# Nanobody swaps against the U-box domain of Arabidopsis thaliana U-box domain-containing protein 18

Target sequence: LKVEDLLCPISLEIMTDPVVIETGHTYDRSSITKWFGSGNITCPITGKILTSTELVDNVSVRQVIRKHCKTNGIV

Starting nanobody, numbered sequentially along the chain: EVQLVESGGGLVQAGGSLRLSCAASGFTDSRDATGWYRQAPGKQRVVVASILSPDFPNYANSVKGRFTISRDNAKNTVYLQMNSLKPEDTAVYYCARYSRRGGRRYLSWGQGTQVTVSS

Modelled complex:
Amino acid sequence: LKVEDLLCPISLEIMTDPVVIETGHTYDRSSITKWFGSGNITCPITGKILTSTELVDNVSVRQVIRKHCKTNGIV
Amino acid sequence: EVQLVESGGGLVQAGGSLRLSCAASGFTDSRDATGWYRQAPGKQRVVVASILSPDFPNYANSVKGRFTISRDNAKNTVYLQMNSLKPEDTAVYYCARYSRRGGRRYLSWGQGTQVTVSS
């Protein structure tokens, strides 16, 4: 497990509230919400125009992040 | 392979300003996020600012209002303007680029530039 897999592709911080968008890519909720709120309707990673900006919790990634932070003493 | 070179670090008195530059060479994707991380002695390396193309910046709370990240795509260079510097900003500053290749994620790093803020 690499730390790069736990980073939000937008903020480059370890995610605290990972969500999945239409393209299957995961971002931190706060970052992707800000991206959409600024008038963007694309997936930041792929550049694809989205038909929906619905956000779905990524429970699996959240659990992995929590375990990683606990193991490494990160709050 | 992307290569990143930081410049602009140095010694400055509290309240002063510095501008860091991160020049990228090699293969780059305009959708890649670029960030500035810093590492103080004995501490973990943490992101202080990032910018996603187009011009979509993000900042850590500790630097909001004092630091500004910007991008010059023609020069393939990202800047960090640091104003109102404090002794706690003393760190090695690293430029990092978050890129994708073959579906995998990579974080490429520069060598770092020292910023020292004296009281």

However plausible they seem, all structures and binding effects here are computed, not measured.

## Round 1: N58S and R105Q

What follows from serine in CDR2 and glutamine in CDR3?

Prediction: The variant ranks about level with the starting design, which stays the parent, the design on which swaps are made. Binder S58 rests against target S11. Position 105 gives up its salt bridge to target D5 and its packing on E4, while its backbone hydrogen-bonds to target K2. That salt bridge seems dispensable or compensated for.

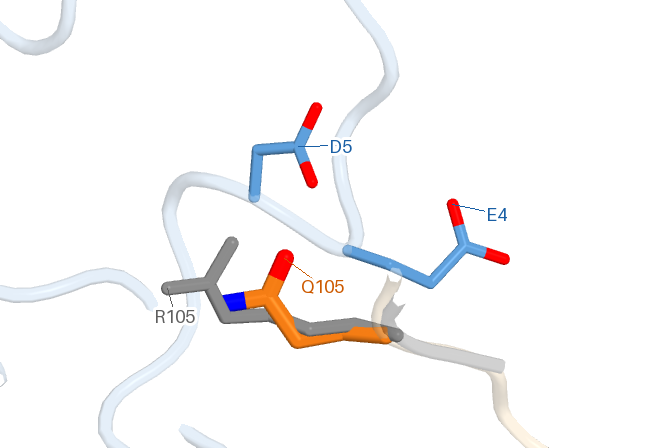
R105Q beside target E4 and D5, with the old side chain gray, the new one orange and target residues blue. Here and below, any dashes link polar atoms that lie close in one sampled model; only those that persist from model to model count as bonds in the text.

## Round 2: P54M, F56M and R100I

How do two CDR2 methionines and a CDR3 isoleucine fare?

Prediction: They make a poorer predicted binder and are dropped. Position 54 has no stable contact either way, and I100 meets target I45 as arginine does. M56 keeps the phenylalanine's partners, target I10, K34 and W35, and adds S31. A flexible chain may fit there less well than a flat ring, though that swap is not isolated.

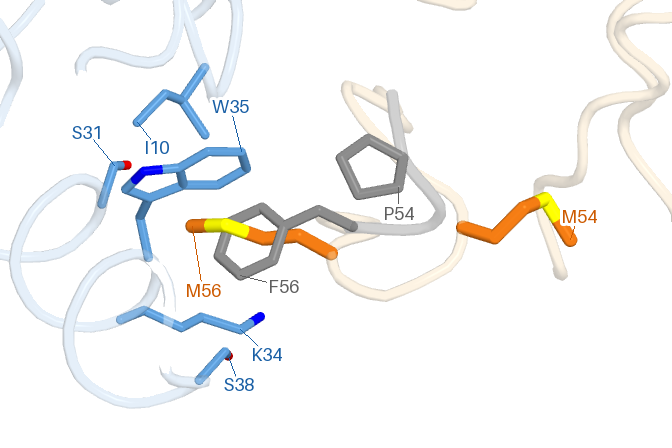
F56M and P54M, with target I10, S31, K34, W35 and S38.

## Round 3: A33Q, Y98N and R100S

What if all three positions take neutral, polar side chains?

Prediction: The design ranks far lower, so the parent stands. In the parent, A33 touches target L12, Y98 covers target L7, P9 and L12, and R100 leans on target I45. The variant cannot be placed reliably, so its contacts are unknown. Polar groups plausibly make a poor cover for this hydrophobic surface.

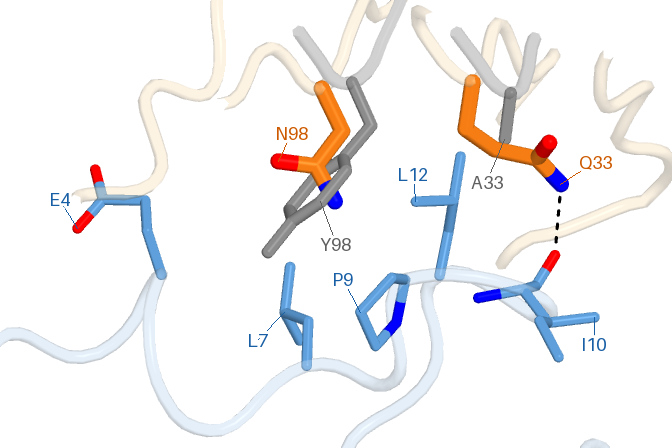
A33Q and Y98N, with target E4, L7, P9, I10 and L12.

## Round 4: Y98L, R105Q and L107R

Where does this reworking of CDR3 place the design?

Prediction: By the model it is far more likely to bind, and it becomes the parent. L98 keeps only target L7 of the tyrosine's partners. Where leucine simply lies against target E4, R107 forms a salt bridge with it and reaches target L7 too. Q105 hydrogen-bonds to the backbone of target E4 and L7, and its own backbone bonds to target D5. The salt bridge to D5 passes to binder R104.

Each of these acidic residues now has an arginine partner, a likely source of the gain. The credit belongs to the set, since R105Q brings no net benefit with a different companion in round 1.

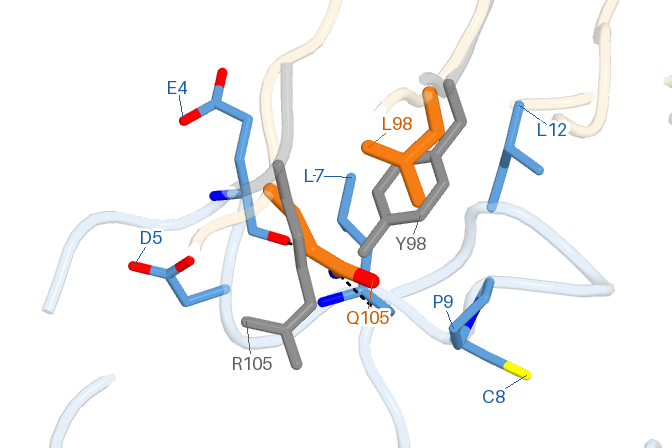
Y98L and R105Q among target E4, D5, L7, C8, P9 and L12.

## Round 5: F56E and R104E

What does glutamate do at these two sites?

Prediction: The result is a far poorer predicted binder and is discarded. No trustworthy arrangement of the complex emerges, so any explanation rests on the parent. F56E puts a charge where a ring lies on target I10, K34 and W35, and R104E probably turns attraction to target D5 into repulsion.

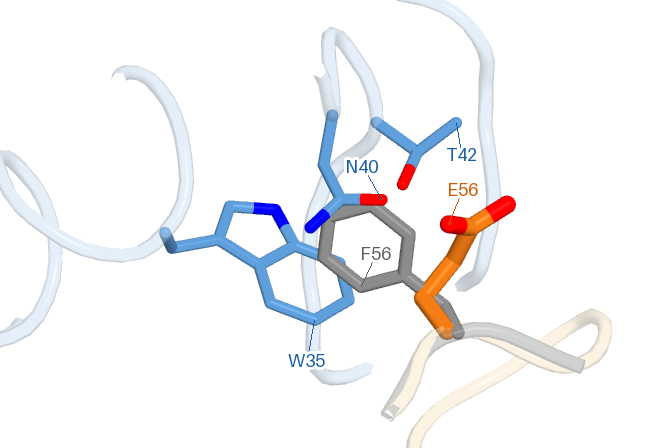
F56E, with the old binder laid onto the new pose and target W35, N40 and T42 drawn.

## Round 6: S50T and P57W

Does extra bulk in CDR2 matter here?

Prediction: The ranking hardly moves, and the parent is kept. S50 hydrogen-bonds to the backbone of target I10 and touches S11, whereas T50 sits against target L12. W57 only grazes target K34, without the backbone hydrogen bond made by proline. The large ring apparently finds little to do.

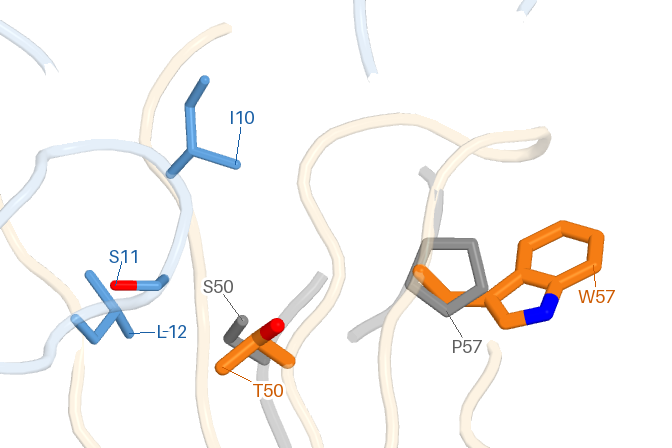
S50T and P57W, with target I10, S11 and L12.

## Round 7: S53T

What is one added methyl group in CDR2 worth?

Prediction: The variant ranks slightly higher and is carried forward. Serine only brushes target W35, while threonine settles against it. Because this swap comes alone, the small gain is its own, probably from better nonpolar contact with the indole ring.

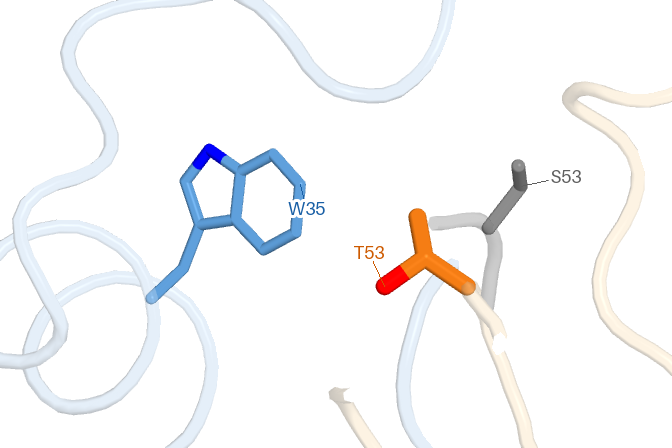
S53T next to target W35.

## Round 8: N58D

How does a negative charge at position 58 affect the design?

Prediction: It is about as likely to bind, by the model, and the swap is not retained. The hydrogen bond to target K34 becomes a salt bridge, but binder S50 loses its bond to the backbone of target I10, and binder Y37 its packing on target L12. These changes may cancel, and a charge pair must also pay for shedding water.

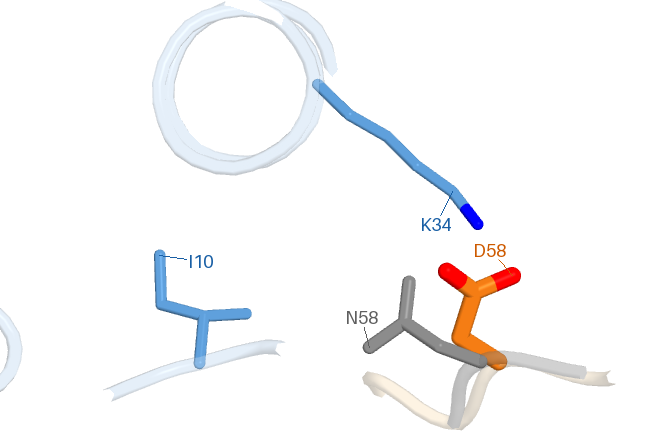
N58D with target I10 and K34.

## Round 9: F56W, P57E and R107M

What comes of a larger ring, a new acid and a methionine?

Prediction: This set is inferior by the score and is left behind. W56 holds target K34 and W35 but exchanges I10 for S38. E57 makes no lasting contact, losing the backbone bond to target K34. M107 merely skims target E4 and L7 and cannot form the arginine's salt bridge. Any of these losses could contribute.

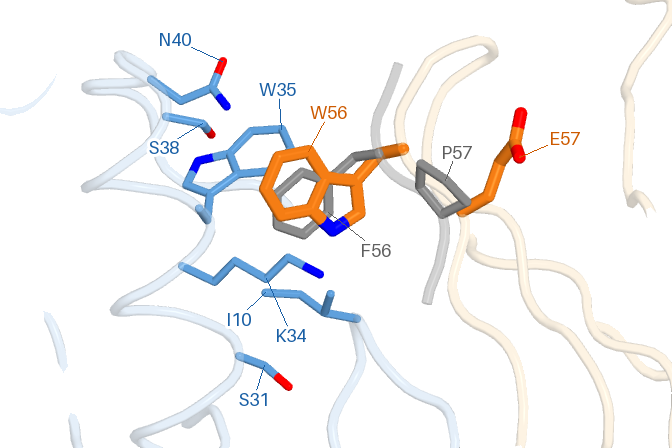
F56W and P57E, with target I10, S31, K34, W35, S38 and N40.

## Round 10: L52W, P57W and N58Y

How does the design respond to three new aromatics in CDR2?

Prediction: It ranks far below the parent, which stays. W52 keeps the leucine's contacts with target I10, W35 and P44, and W57 keeps the backbone bond to target K34. Y58 spreads over target I10, S11, S31 and K34, hydrogen-bonding to S31. Binder R31 and S50 lose bonds to the target backbone, but similar losses are tolerated in other rounds. The contacts do not explain so large a drop, though crowding is possible.

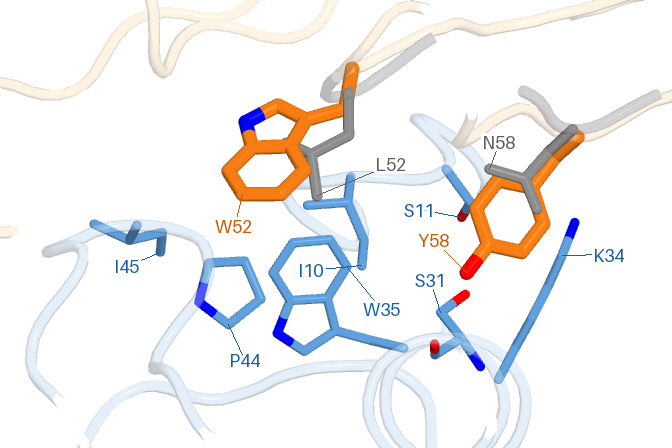
N58Y and L52W amid target I10, S11, S31, K34, W35, P44 and I45.

## Round 11: L52I and R100H

What happens with isoleucine in CDR2 and histidine in CDR3?

Prediction: The pair gives a slightly better predicted binder, which takes over as parent. I52 stays on target I10 and W35 but lets go of P44. H100 keeps target I45 and adds P9, and binder R31 now also rests on I45. The compact histidine ring may suit this nonpolar spot, but either swap could supply the gain.

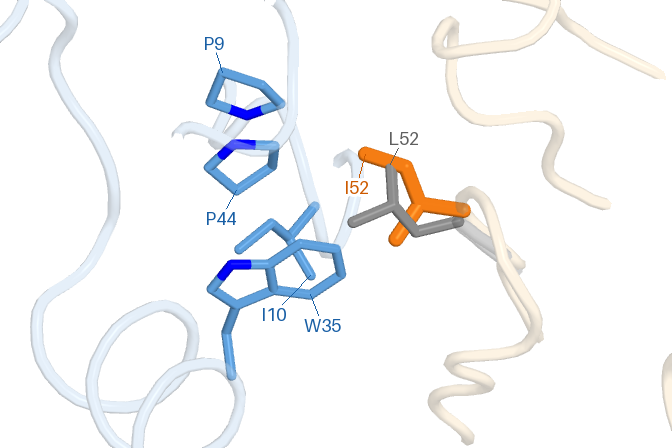
L52I near target P9, I10, W35 and P44.

## Round 12: R31I and R104F

What is the effect of exchanging two arginines for hydrophobic residues?

Prediction: Binding is less likely, by the model, and neither swap is kept. In CDR1, R31 lies along target I45 and T46 and hydrogen-bonds to their backbone. The isoleucine side chain cannot donate such bonds and scarcely reaches that loop. F104 forfeits the salt bridge to target D5. Both sites appear to use arginine's polar tip.

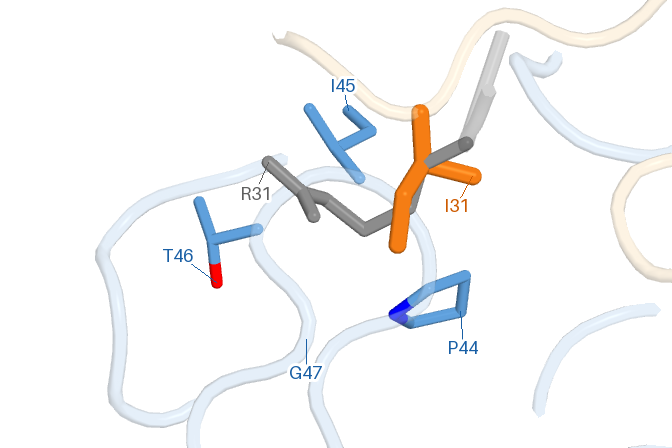
R31I beside target P44, I45, T46 and G47.

## Round 13: R31F and F56M

Suppose CDR1 gains a phenylalanine and CDR2 gives one up: what then?

Prediction: The variant ranks lower, leaving the parent in place. F31 covers target I45, T46 and G47 but lacks the arginine's hydrogen bonds. M56 retains target K34 and W35 and loses I10. Packing may be a poor substitute for the bonds at 31, although F56M, also present in round 2, could account for the decline.

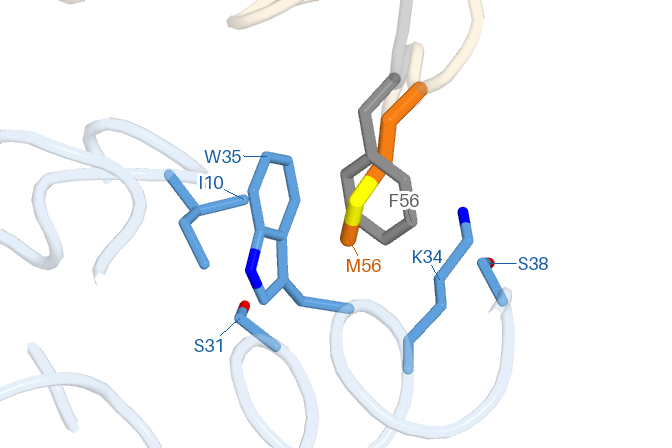
F56M with target I10, S31, K34, W35 and S38.

## Round 14: I52P and Q105R

How does proline at 52 combine with a return to arginine at 105?

Prediction: By the score the combination is inferior, and it is set aside. P52 still meets target I10 and W35. R105 keeps the bonds to the backbone of target E4 and L7, but its own backbone bonds to target K2 instead of D5. Binder R104 loses packing on D5, and binder R31 loses its hold on target I45. Proline might strain CDR2, or arginine might displace its neighbors.

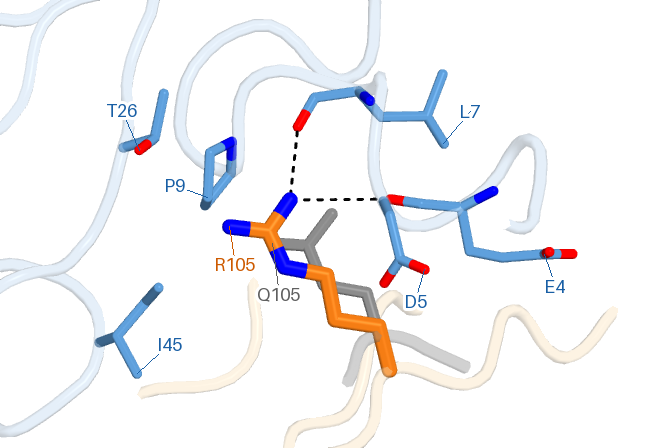
Q105R among target E4, D5, L7, P9, T26 and I45.

## Round 15: P57G

What changes when a rigid CDR2 residue becomes a flexible one?

Prediction: The two designs rank roughly alike, so the parent continues. Its proline has no consistent target partner, and glycine comes only into glancing contact with target K34. Together with round 6, this suggests that the side chain at 57 contributes little.

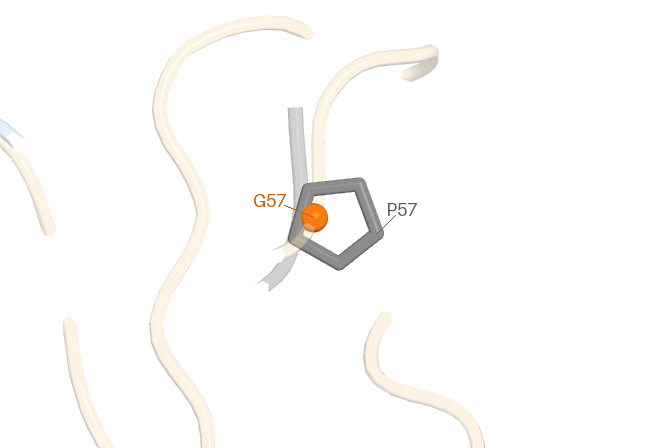
P57G, with no target residue close enough to be drawn.

## Round 16: A33V

How does a larger nonpolar side chain do in CDR1?

Prediction: It yields a comparable predicted binder and is not adopted. Valine keeps alanine's contact with target L12 and adds P9. Meanwhile binder R31 slips from target I45 and binder S50 loses packing on target S11, which may offset the new contact.

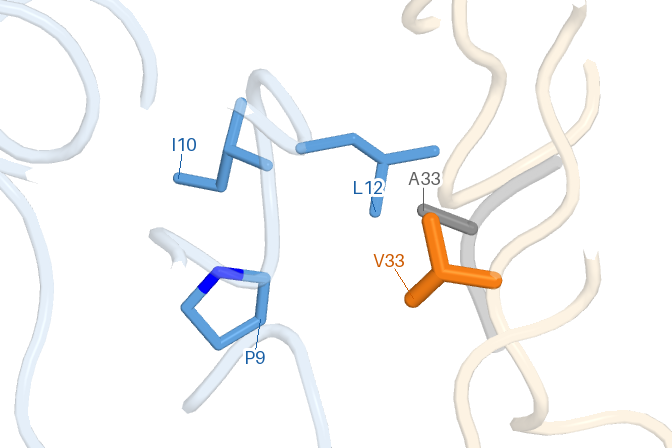
A33V near target P9, I10 and L12.

## Round 17: I52F and Q105R

What if arginine at 105 is paired with phenylalanine at 52?

Prediction: The model makes this design less likely to bind, and the parent remains. F52 keeps target W35 but trades I10 for P44. R105 bonds to the backbone of target L7 but lacks glutamine's bonds to E4 and D5. Framework Y37 also parts from target L12. Q105R is shared with round 14, but position 52 changes both times, so the cause is unresolved.

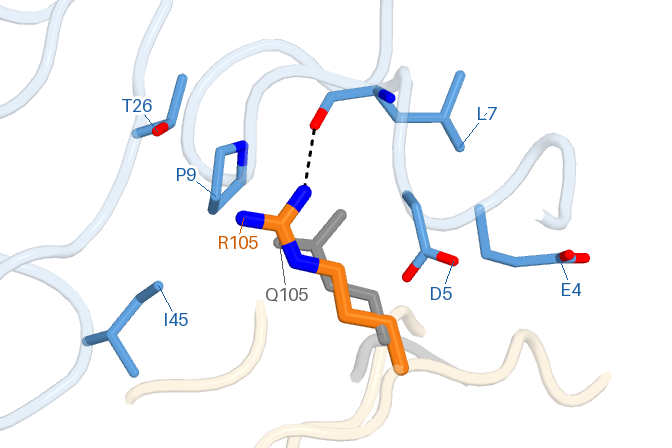
Q105R with target E4, D5, L7, P9, T26 and I45.

## Round 18: R104L and R107L

How do leucines compare with arginines at these CDR3 sites?

Prediction: The leucine variant ranks lower and is not kept. L104 hardly reaches target D5. L107 still lies against target E4 and L7, but both salt bridges are gone. The likeliest reading is that this acidic stretch favors positive charge as well as packing.

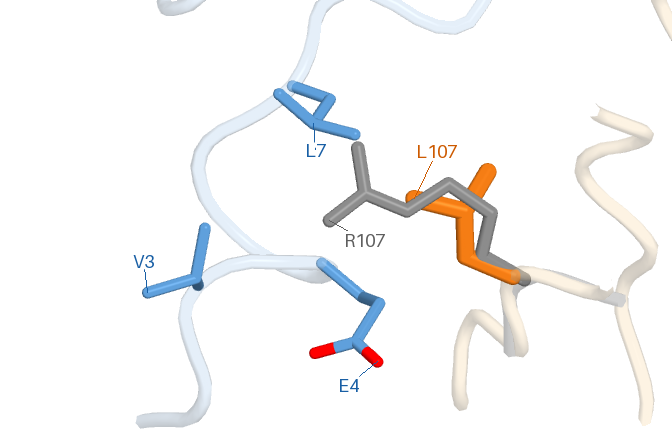
R107L beside target V3, E4 and L7.

## The resulting design

The best design overall comes from round 11 and ranks far higher than the start. It carries L52I, S53T, Y98L, R100H, R105Q and L107R, and its interface is predicted with confidence.

Final sequence: EVQLVESGGGLVQAGGSLRLSCAASGFTDSRDATGWYRQAPGKQRVVVASIITPDFPNYANSVKGRFTISRDNAKNTVYLQMNSLKPEDTAVYYCARLSHRGGRQYRSWGQGTQVTVSS

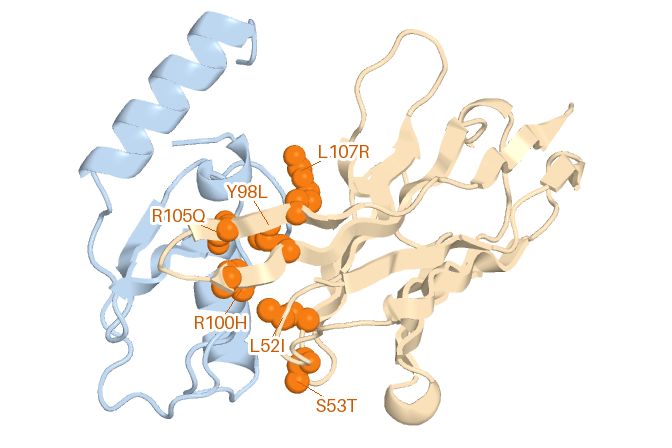
The whole final complex, with the target pale blue, the binder pale orange and side chains that differ from the start as orange spheres.

## What this target wants from a binder

The predictions favor positive charge opposite the target's helical E4 and D5, supplied by binder R107 and R104, with Q105 hydrogen-bonding to the nearby backbone. They also favor a long hydrogen-bond donor, R31, at the loop holding target I45 and T46.

On the hydrophobic surface, the preferred side chains are mostly modest in size: I52 and T53 near target W35, L98 on target L7, and H100 on target P9 and I45. F56 provides a ring across target I10, K34 and W35. Binder A33, Y37 and S50 surround target L12, the last two bonding to the backbone of its loop.

Positions 33, 50, 57 and 58 tolerate some swaps without benefit. The predictions disfavor sets that remove the arginines at 31, 104 or 107, replace F56, put polar amides at 33 and 98, or load CDR2 with large aromatics. Because those swaps come in groups, each warning is firmer for the group than for any one residue.